Scientist: An arginine stands out on one loop of our target, ADP-ribose 1''-phosphate phosphatase, in a site it shares with two phenylalanines and a run of glycines.

The target sequence is: MSVIGRISLLRADITKLGDVEAIVNAANESLLGGGGVDGQIHKIAGPQLLEECRTLSGCKTGDAKLTKGYNLPAKYVIHTVGPRFTNSNREELLRSAYRRSLEVAHQNGIKSLAFPSISTGVFGYPIEQASVVAIKTVKDFLDAHKEIEKVTFVLFSEGDLSVYKDNLNAV

The starting minibinder, 74 residues long, is: MDLADVTDEEIRKFNKEQEKEALRLVEETILKYIRKTMKSSSSKKKKRYEEYINRLYDARDRLSIYGIKYLYED

The predicted pose of the binder on its target:
Amino acid sequence: MSVIGRISLLRADITKLGDVEAIVNAANESLLGGGGVDGQIHKIAGPQLLEECRTLSGCKTGDAKLTKGYNLPAKYVIHTVGPRFTNSNREELLRSAYRRSLEVAHQNGIKSLAFPSISTGVFGYPIEQASVVAIKTVKDFLDAHKEIEKVTFVLFSEGDLSVYKDNLNAV
Amino acid sequence: MDLADVTDEEIRKFNKEQEKEALRLVEETILKYIRKTMKSSSSKKKKRYEEYINRLYDARDRLSIYGIKYLYED
């Protein structure tokens, strides 16, 4: 299947997805929970997720780490940390967050995963610029790795979905 | 309501709601100062805003750790 044929866009609650093996969590460096999608993932997964996260000793910005999904429909969670508004190398760190998440998936035989929009909430990355980085990183990785069968971008709002649709066609 | 009827559970619930509200306000304040930074033409103001934003991120991290203990009590 073509690279584009393996990418889907969806407006949904990522914590309810059962058609992917892993969902990606937009985490902070502690991995001990937060607001937004991070809080919702921990709420649905249950306290065992937090206990596993405690054993990981955090995660650097731009990196990613794997846990079980526990009470989530998805089997796994890939926790990644995108850049803060104040980081000086935000584009490279955002690219790294997407790439490391995909590398973790690939290294663990995960063939399908869903991404939220990383760093575009309280971390303040403008959605238009962030979506270009996300889409290009995923396209490049899928082109190099046929084993990954499906990547879904899950957006919260119709406006965010529209930005991703426009950029998926253009990038 | 008689103060003797205010239970540990009612105090716990009040504290939980106050911590949720504090987290929300910190997040709103971060976004406000990001917008101020993006609109400012003064590099001196941008640097001050970024220092404040970083302190707010640190506060958010501390509040998030406290908030996790309440996730499973609802």

Colleague: That arginine is R84. Everything I say about structures and binding comes from computed predictions, not measurements. Changes are always in the binder, and each mutant is compared with the parent, the best design so far.

Scientist: What about T to Y at position 37 with Y to W at position 57?

Colleague: T37, in the second helix, touches target F85. Y57, in the third, lies against target R84 and F123 and hydrogen-bonds to the V122 backbone. The pair is predicted to be helpful and becomes the parent. The new rings keep those contacts and W57 adds target F85 and T86, though binder I53 and N54 lose T86. Broader aromatic packing may explain the gain, but neither change is isolated.

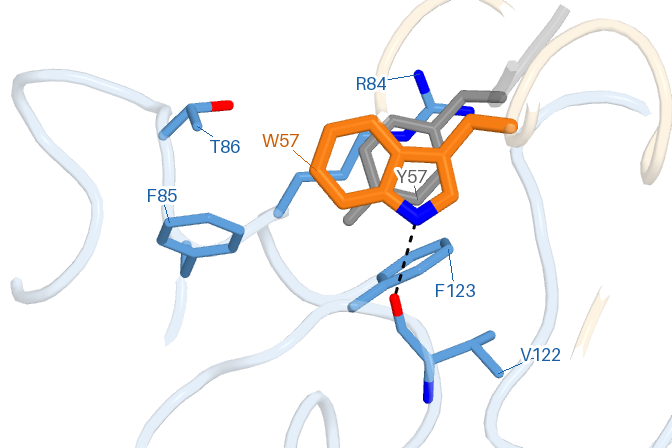
Y to W at position 57, with the old side chain gray, the new one orange, and target R84, F85 and F123 blue. Each close-up shows one of several predicted models, with close polar atoms joined by dashes; the text follows the consensus of the predictions, so the two can differ.

Scientist: And W back to Y at position 57, S to H at 64 and Y to L at 66?

Colleague: W57 spans target R84 to T86 and F123, S64 grazes target G33 and G34, and Y66 has no lasting contact. Computed binding goes up, and all three changes carry forward. Y57 hydrogen-bonds to the target backbone at F85 and V122, H64 rests on target G34, and binder I53 and N54 regain T86. Any of these could contribute.

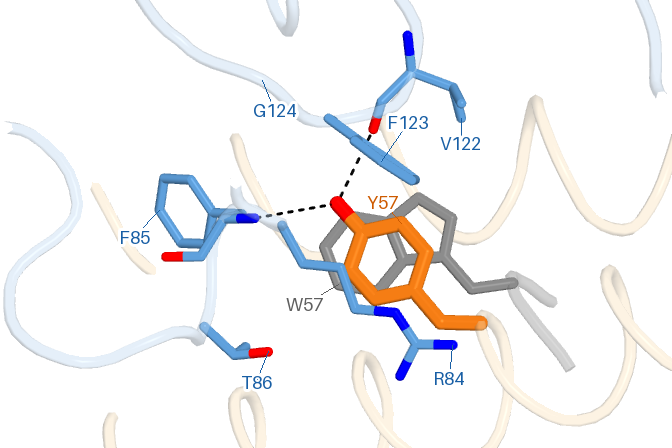
W to Y at position 57, among target R84, F85, V122 and F123.

Scientist: What follows from Y to N at position 57, I to V at 65 and D to G at 74?

Colleague: Y57 touches target R84, F85 and F123, I65 has no regular partner, and D74 forms a salt bridge with target K43. The mutant is far inferior by the score. It has no reliable bound structure, so lost ring packing and charge pairing are only plausible causes.

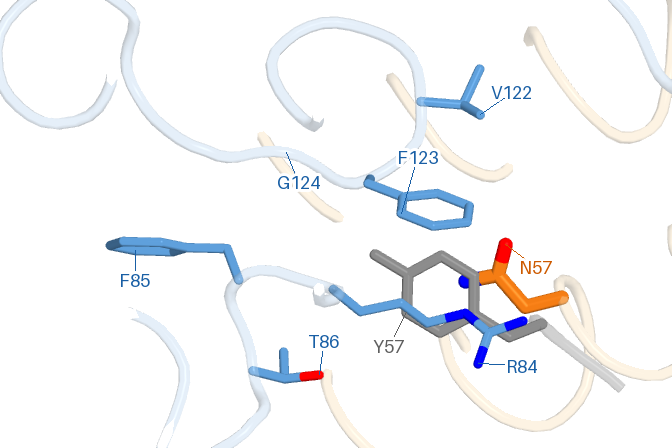
Y to N at position 57, near target R84, F85 and F123.

Scientist: How about N to D at position 54, R to E at 60 and H to Y at 64?

Colleague: N54 hydrogen-bonds to target T86, while R60 and H64 touch target V122 and G34 respectively. The set is predicted to be harmless but no real gain, so the parent stays. D54 keeps its bond and Y64 bonds to the target G35 backbone, but E60 only brushes V122 and binder D58 loses its salt bridge to R84. Gains and losses may cancel.

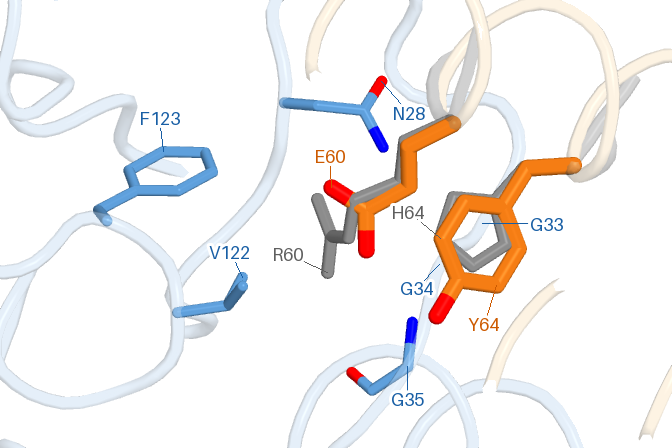
H to Y at position 64 and R to E at 60, with target G34, G35 and V122.

Scientist: Take E to Y at position 50 with D to F at 74.

Colleague: E50 leans on target T86, and D74 pairs with target K43. Computed binding goes down sharply, with no dependable placement of the binder. Bulky rings may suit these polar partners poorly, though either change could be responsible.

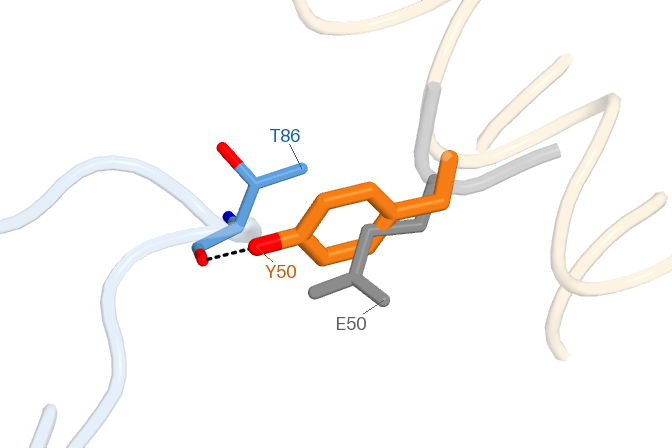
E to Y at position 50, beside target T86.

Scientist: What does L to D at position 71 do alone?

Colleague: L71 sits against H42 on a target helix. The change is predicted to weaken binding. D71 finds no stable partner, and binder Y72 and D74 lose target K43, despite some new contacts elsewhere. A short, charged side chain probably cannot cover the histidine as leucine does.

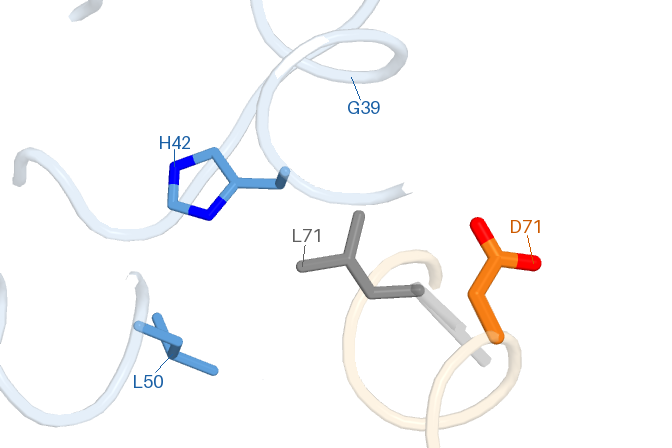
L to D at position 71, with target G39, H42 and L50.

Scientist: And I to A at position 30 with D to H at 61?

Colleague: I30 touches target V122, and D61 makes a salt bridge with target R84. Together the changes are computed to be highly unfavorable. No trustworthy complex emerges, but shrinking a nonpolar contact and removing a charge partner could both matter.

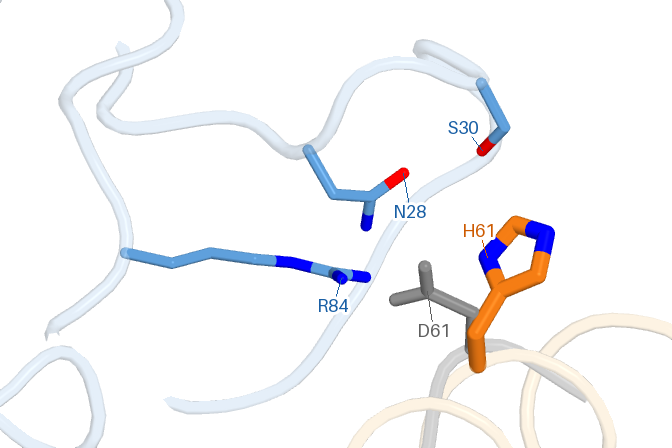
D to H at position 61, overlaid on the parent's pose near target N28, S30 and R84.

Scientist: What about E to D at position 51 and H to K at 64?

Colleague: E51 has no consistent target contact, and H64 lies on target G34. This is predicted to be very harmful, and the binding geometry is uncertain. Glycines expose backbone that may suit a flat ring better than a flexible, charged lysine, although aspartate could also destabilize the binder's helix.

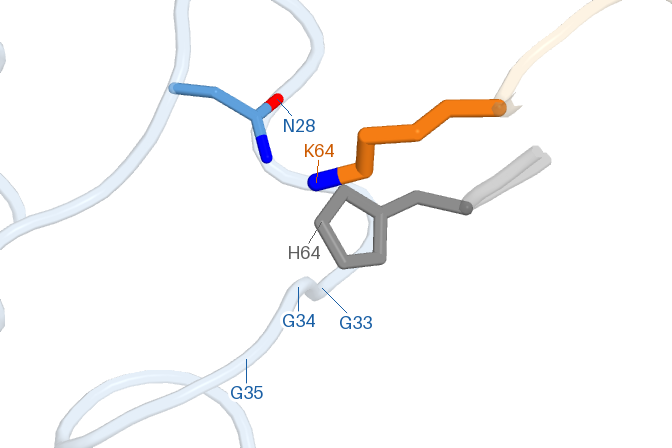
H to K at position 64, beside target G33, G34 and G35.

Scientist: Consider Y to M at position 57 with D to W at 58.

Colleague: Y57 links the target loops carrying F85 and F123, while D58 pairs with target R84. Computed binding goes far down. Without a credible complex, I can only infer a cost from giving up both the ring and the negative charge beside R84.

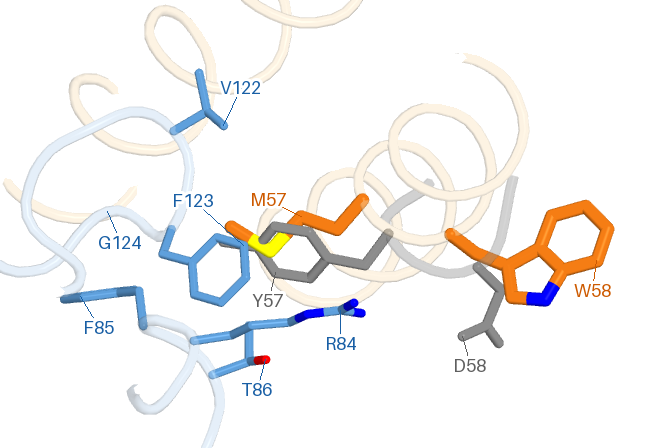
Y to M at position 57 and D to W at 58, with target R84, F85 and F123.

Scientist: And Y to A at position 57 by itself?

Colleague: Y57 contacts target R84, F85 and F123 and bonds to the backbone of both loops. The change is predicted to weaken binding greatly, leaving no convincing bound arrangement. Here the effect belongs to one side chain, presumably because alanine is too small to bridge the loops.

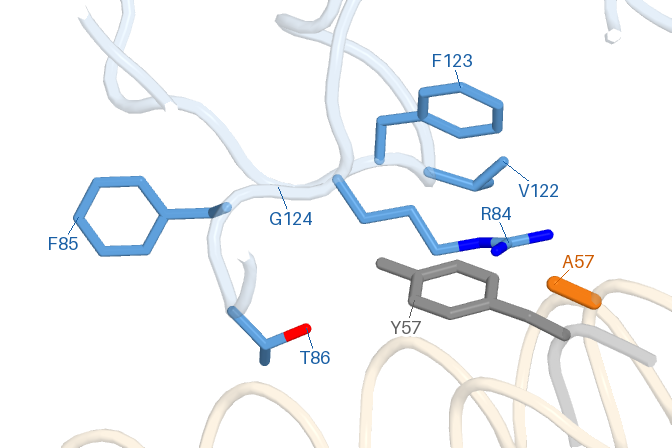
Y to A at position 57, among target R84, F85, V122 and F123.

Scientist: What happens with E to I at position 19?

Colleague: E19, in the second helix, makes no sustained contact with the target. The mutant is superior by the score and becomes the parent. I19 makes none either. Elsewhere, binder Y57, D61 and I65 gain packing against target V122, N28 and S30 respectively, while other contacts drop out, including Y57's bond to F85. The contacts do not explain this apparently indirect effect.

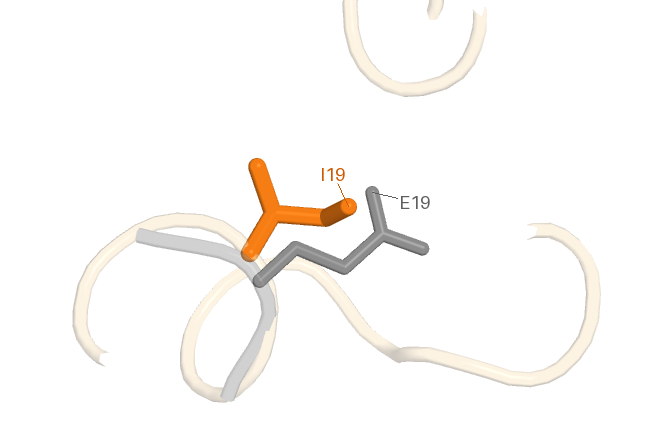
E to I at position 19, with no target residue near enough to draw.

Scientist: How about Y to V at position 37, Y to L at 57 and Y to E at 72?

Colleague: Y37 touches target F85, Y57 bridges the two loops, and Y72 covers target G46 and P47. The combination is computed to be strongly unfavorable. V37 still reaches F85, but L57 loses F85 and the backbone hydrogen bonds, E72 disengages, and binder L71 leaves target H42 and K43. Both ends of the interface seem to suffer.

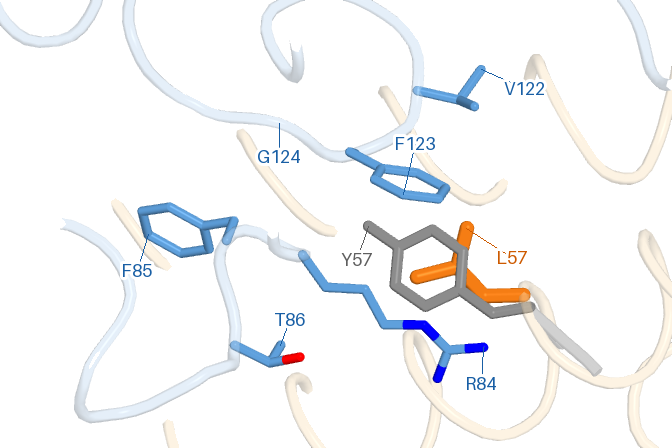
Y to L at position 57, with target R84, F85, V122 and F123.

Scientist: And E to W at position 50 with D to S at 61?

Colleague: E50 meets target T86, while D61 touches target N28 and pairs with R84. By the score this is much inferior, and its placement is unresolved. Bulk beside T86, removal of the salt bridge, or both might account for it.

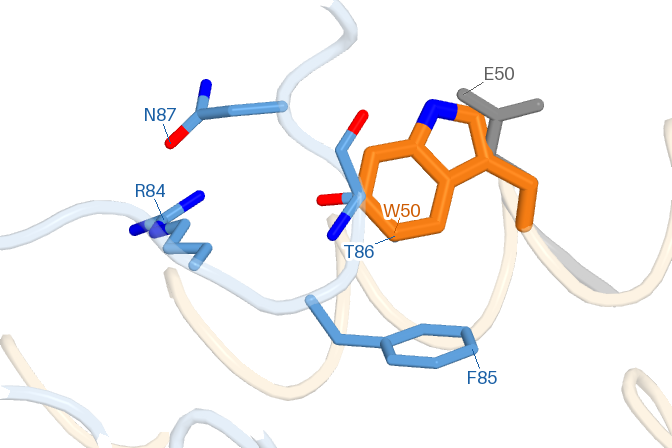
E to W at position 50, overlaid on the parent's pose near target F85, T86 and N87.

Scientist: What of I to K at position 68 and L to F at 71?

Colleague: I68 rests against target L50, and L71 against target H42 and K43. The pair is predicted to be harmful. K68 keeps L50 but brings its positive charge near target R54, and F71 holds no firm contact. Repulsion and lost packing are both likely contributors.

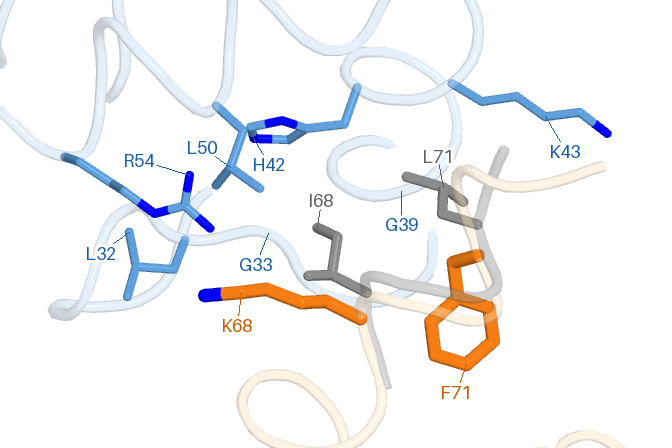
I to K at position 68 and L to F at 71, with target H42, K43, L50 and R54.

Scientist: Take I to G at position 34, D to P at 61 and I to V at 65.

Colleague: I34 touches target F85, D61 target N28 and R84, and I65 target S30. Computed binding goes down steeply, and no reliable complex is predicted. Glycine and proline both tend to disrupt helices, so the fold may suffer along with the contacts.

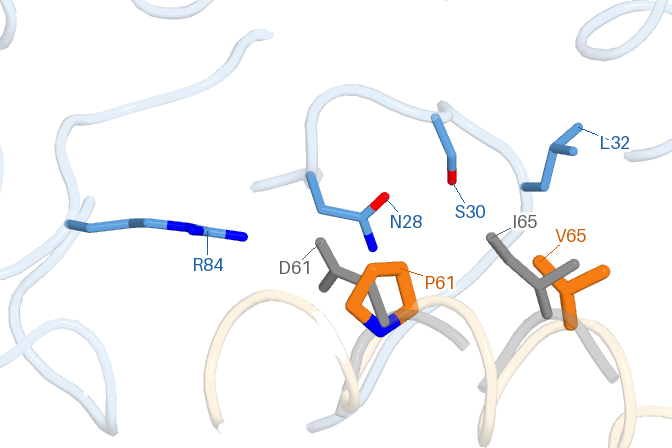
D to P at position 61 and I to V at 65, overlaid on the parent's pose near target N28, S30 and R84.

Scientist: And I to N at position 65 with I to Y at 68?

Colleague: I65 lies on target S30, and I68 on target L50. These changes are predicted to weaken binding substantially. N65 touches target L32 instead, and Y68 keeps L50 and hydrogen-bonds to target R54, but binder L71 loses H42 and K43. The larger ring may displace the end of the helix, though the asparagine could also be at fault.

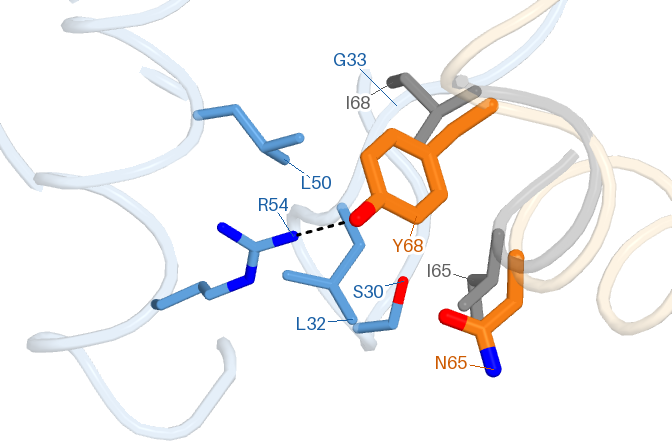
I to Y at position 68 and I to N at 65, with target S30, L32, L50 and R54.

Scientist: Which design is best overall?

Colleague: The one with E to I at position 19, which also inherits T to Y at 37, S to H at 64 and Y to L at 66. It is far superior to the start by the score, with a confidently predicted interface.

Its sequence is: MDLADVTDEEIRKFNKEQIKEALRLVEETILKYIRKYMKSSSSKKKKRYEEYINRLYDARDRLHILGIKYLYED

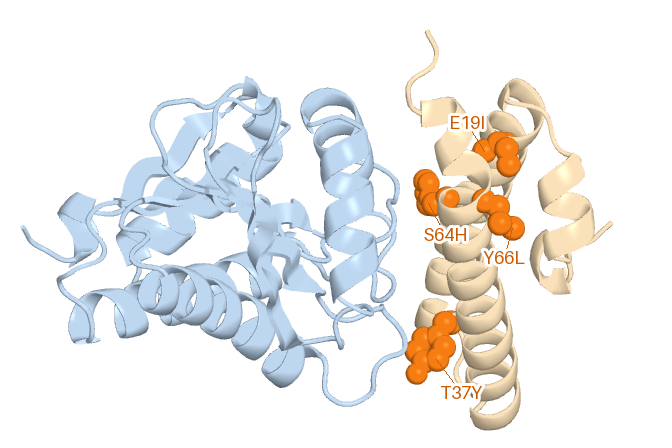
The whole final complex, with the target pale blue, the binder pale orange, and side chains that differ from the start as orange spheres.

Scientist: So what does this target want from a binder?

Colleague: The predictions favor an aromatic residue at binder position 57, packing against target R84, F85 and F123 and hydrogen-bonding to loop backbone. Around it, binder I34, Y37, M38 and I53 give target F85 a nonpolar surface, I30 covers target V122, E50 and N54 meet target T86, and acidic D58 and D61 pair with R84. Farther along, they favor a ring such as histidine or tyrosine at 64 against the target's glycines, aliphatic residues at 68 and 71 against target L50 and H42, and Y72 over target P47.

Among these positions, only 57 and 71 are tested alone, so the rest is less certain. The predictions argue against a small residue at 57 or aspartate at 71 and, more tentatively, against removing R84's acidic partners, or placing bulky rings at 50, lysine at 64 or 68, or helix breakers within the interface.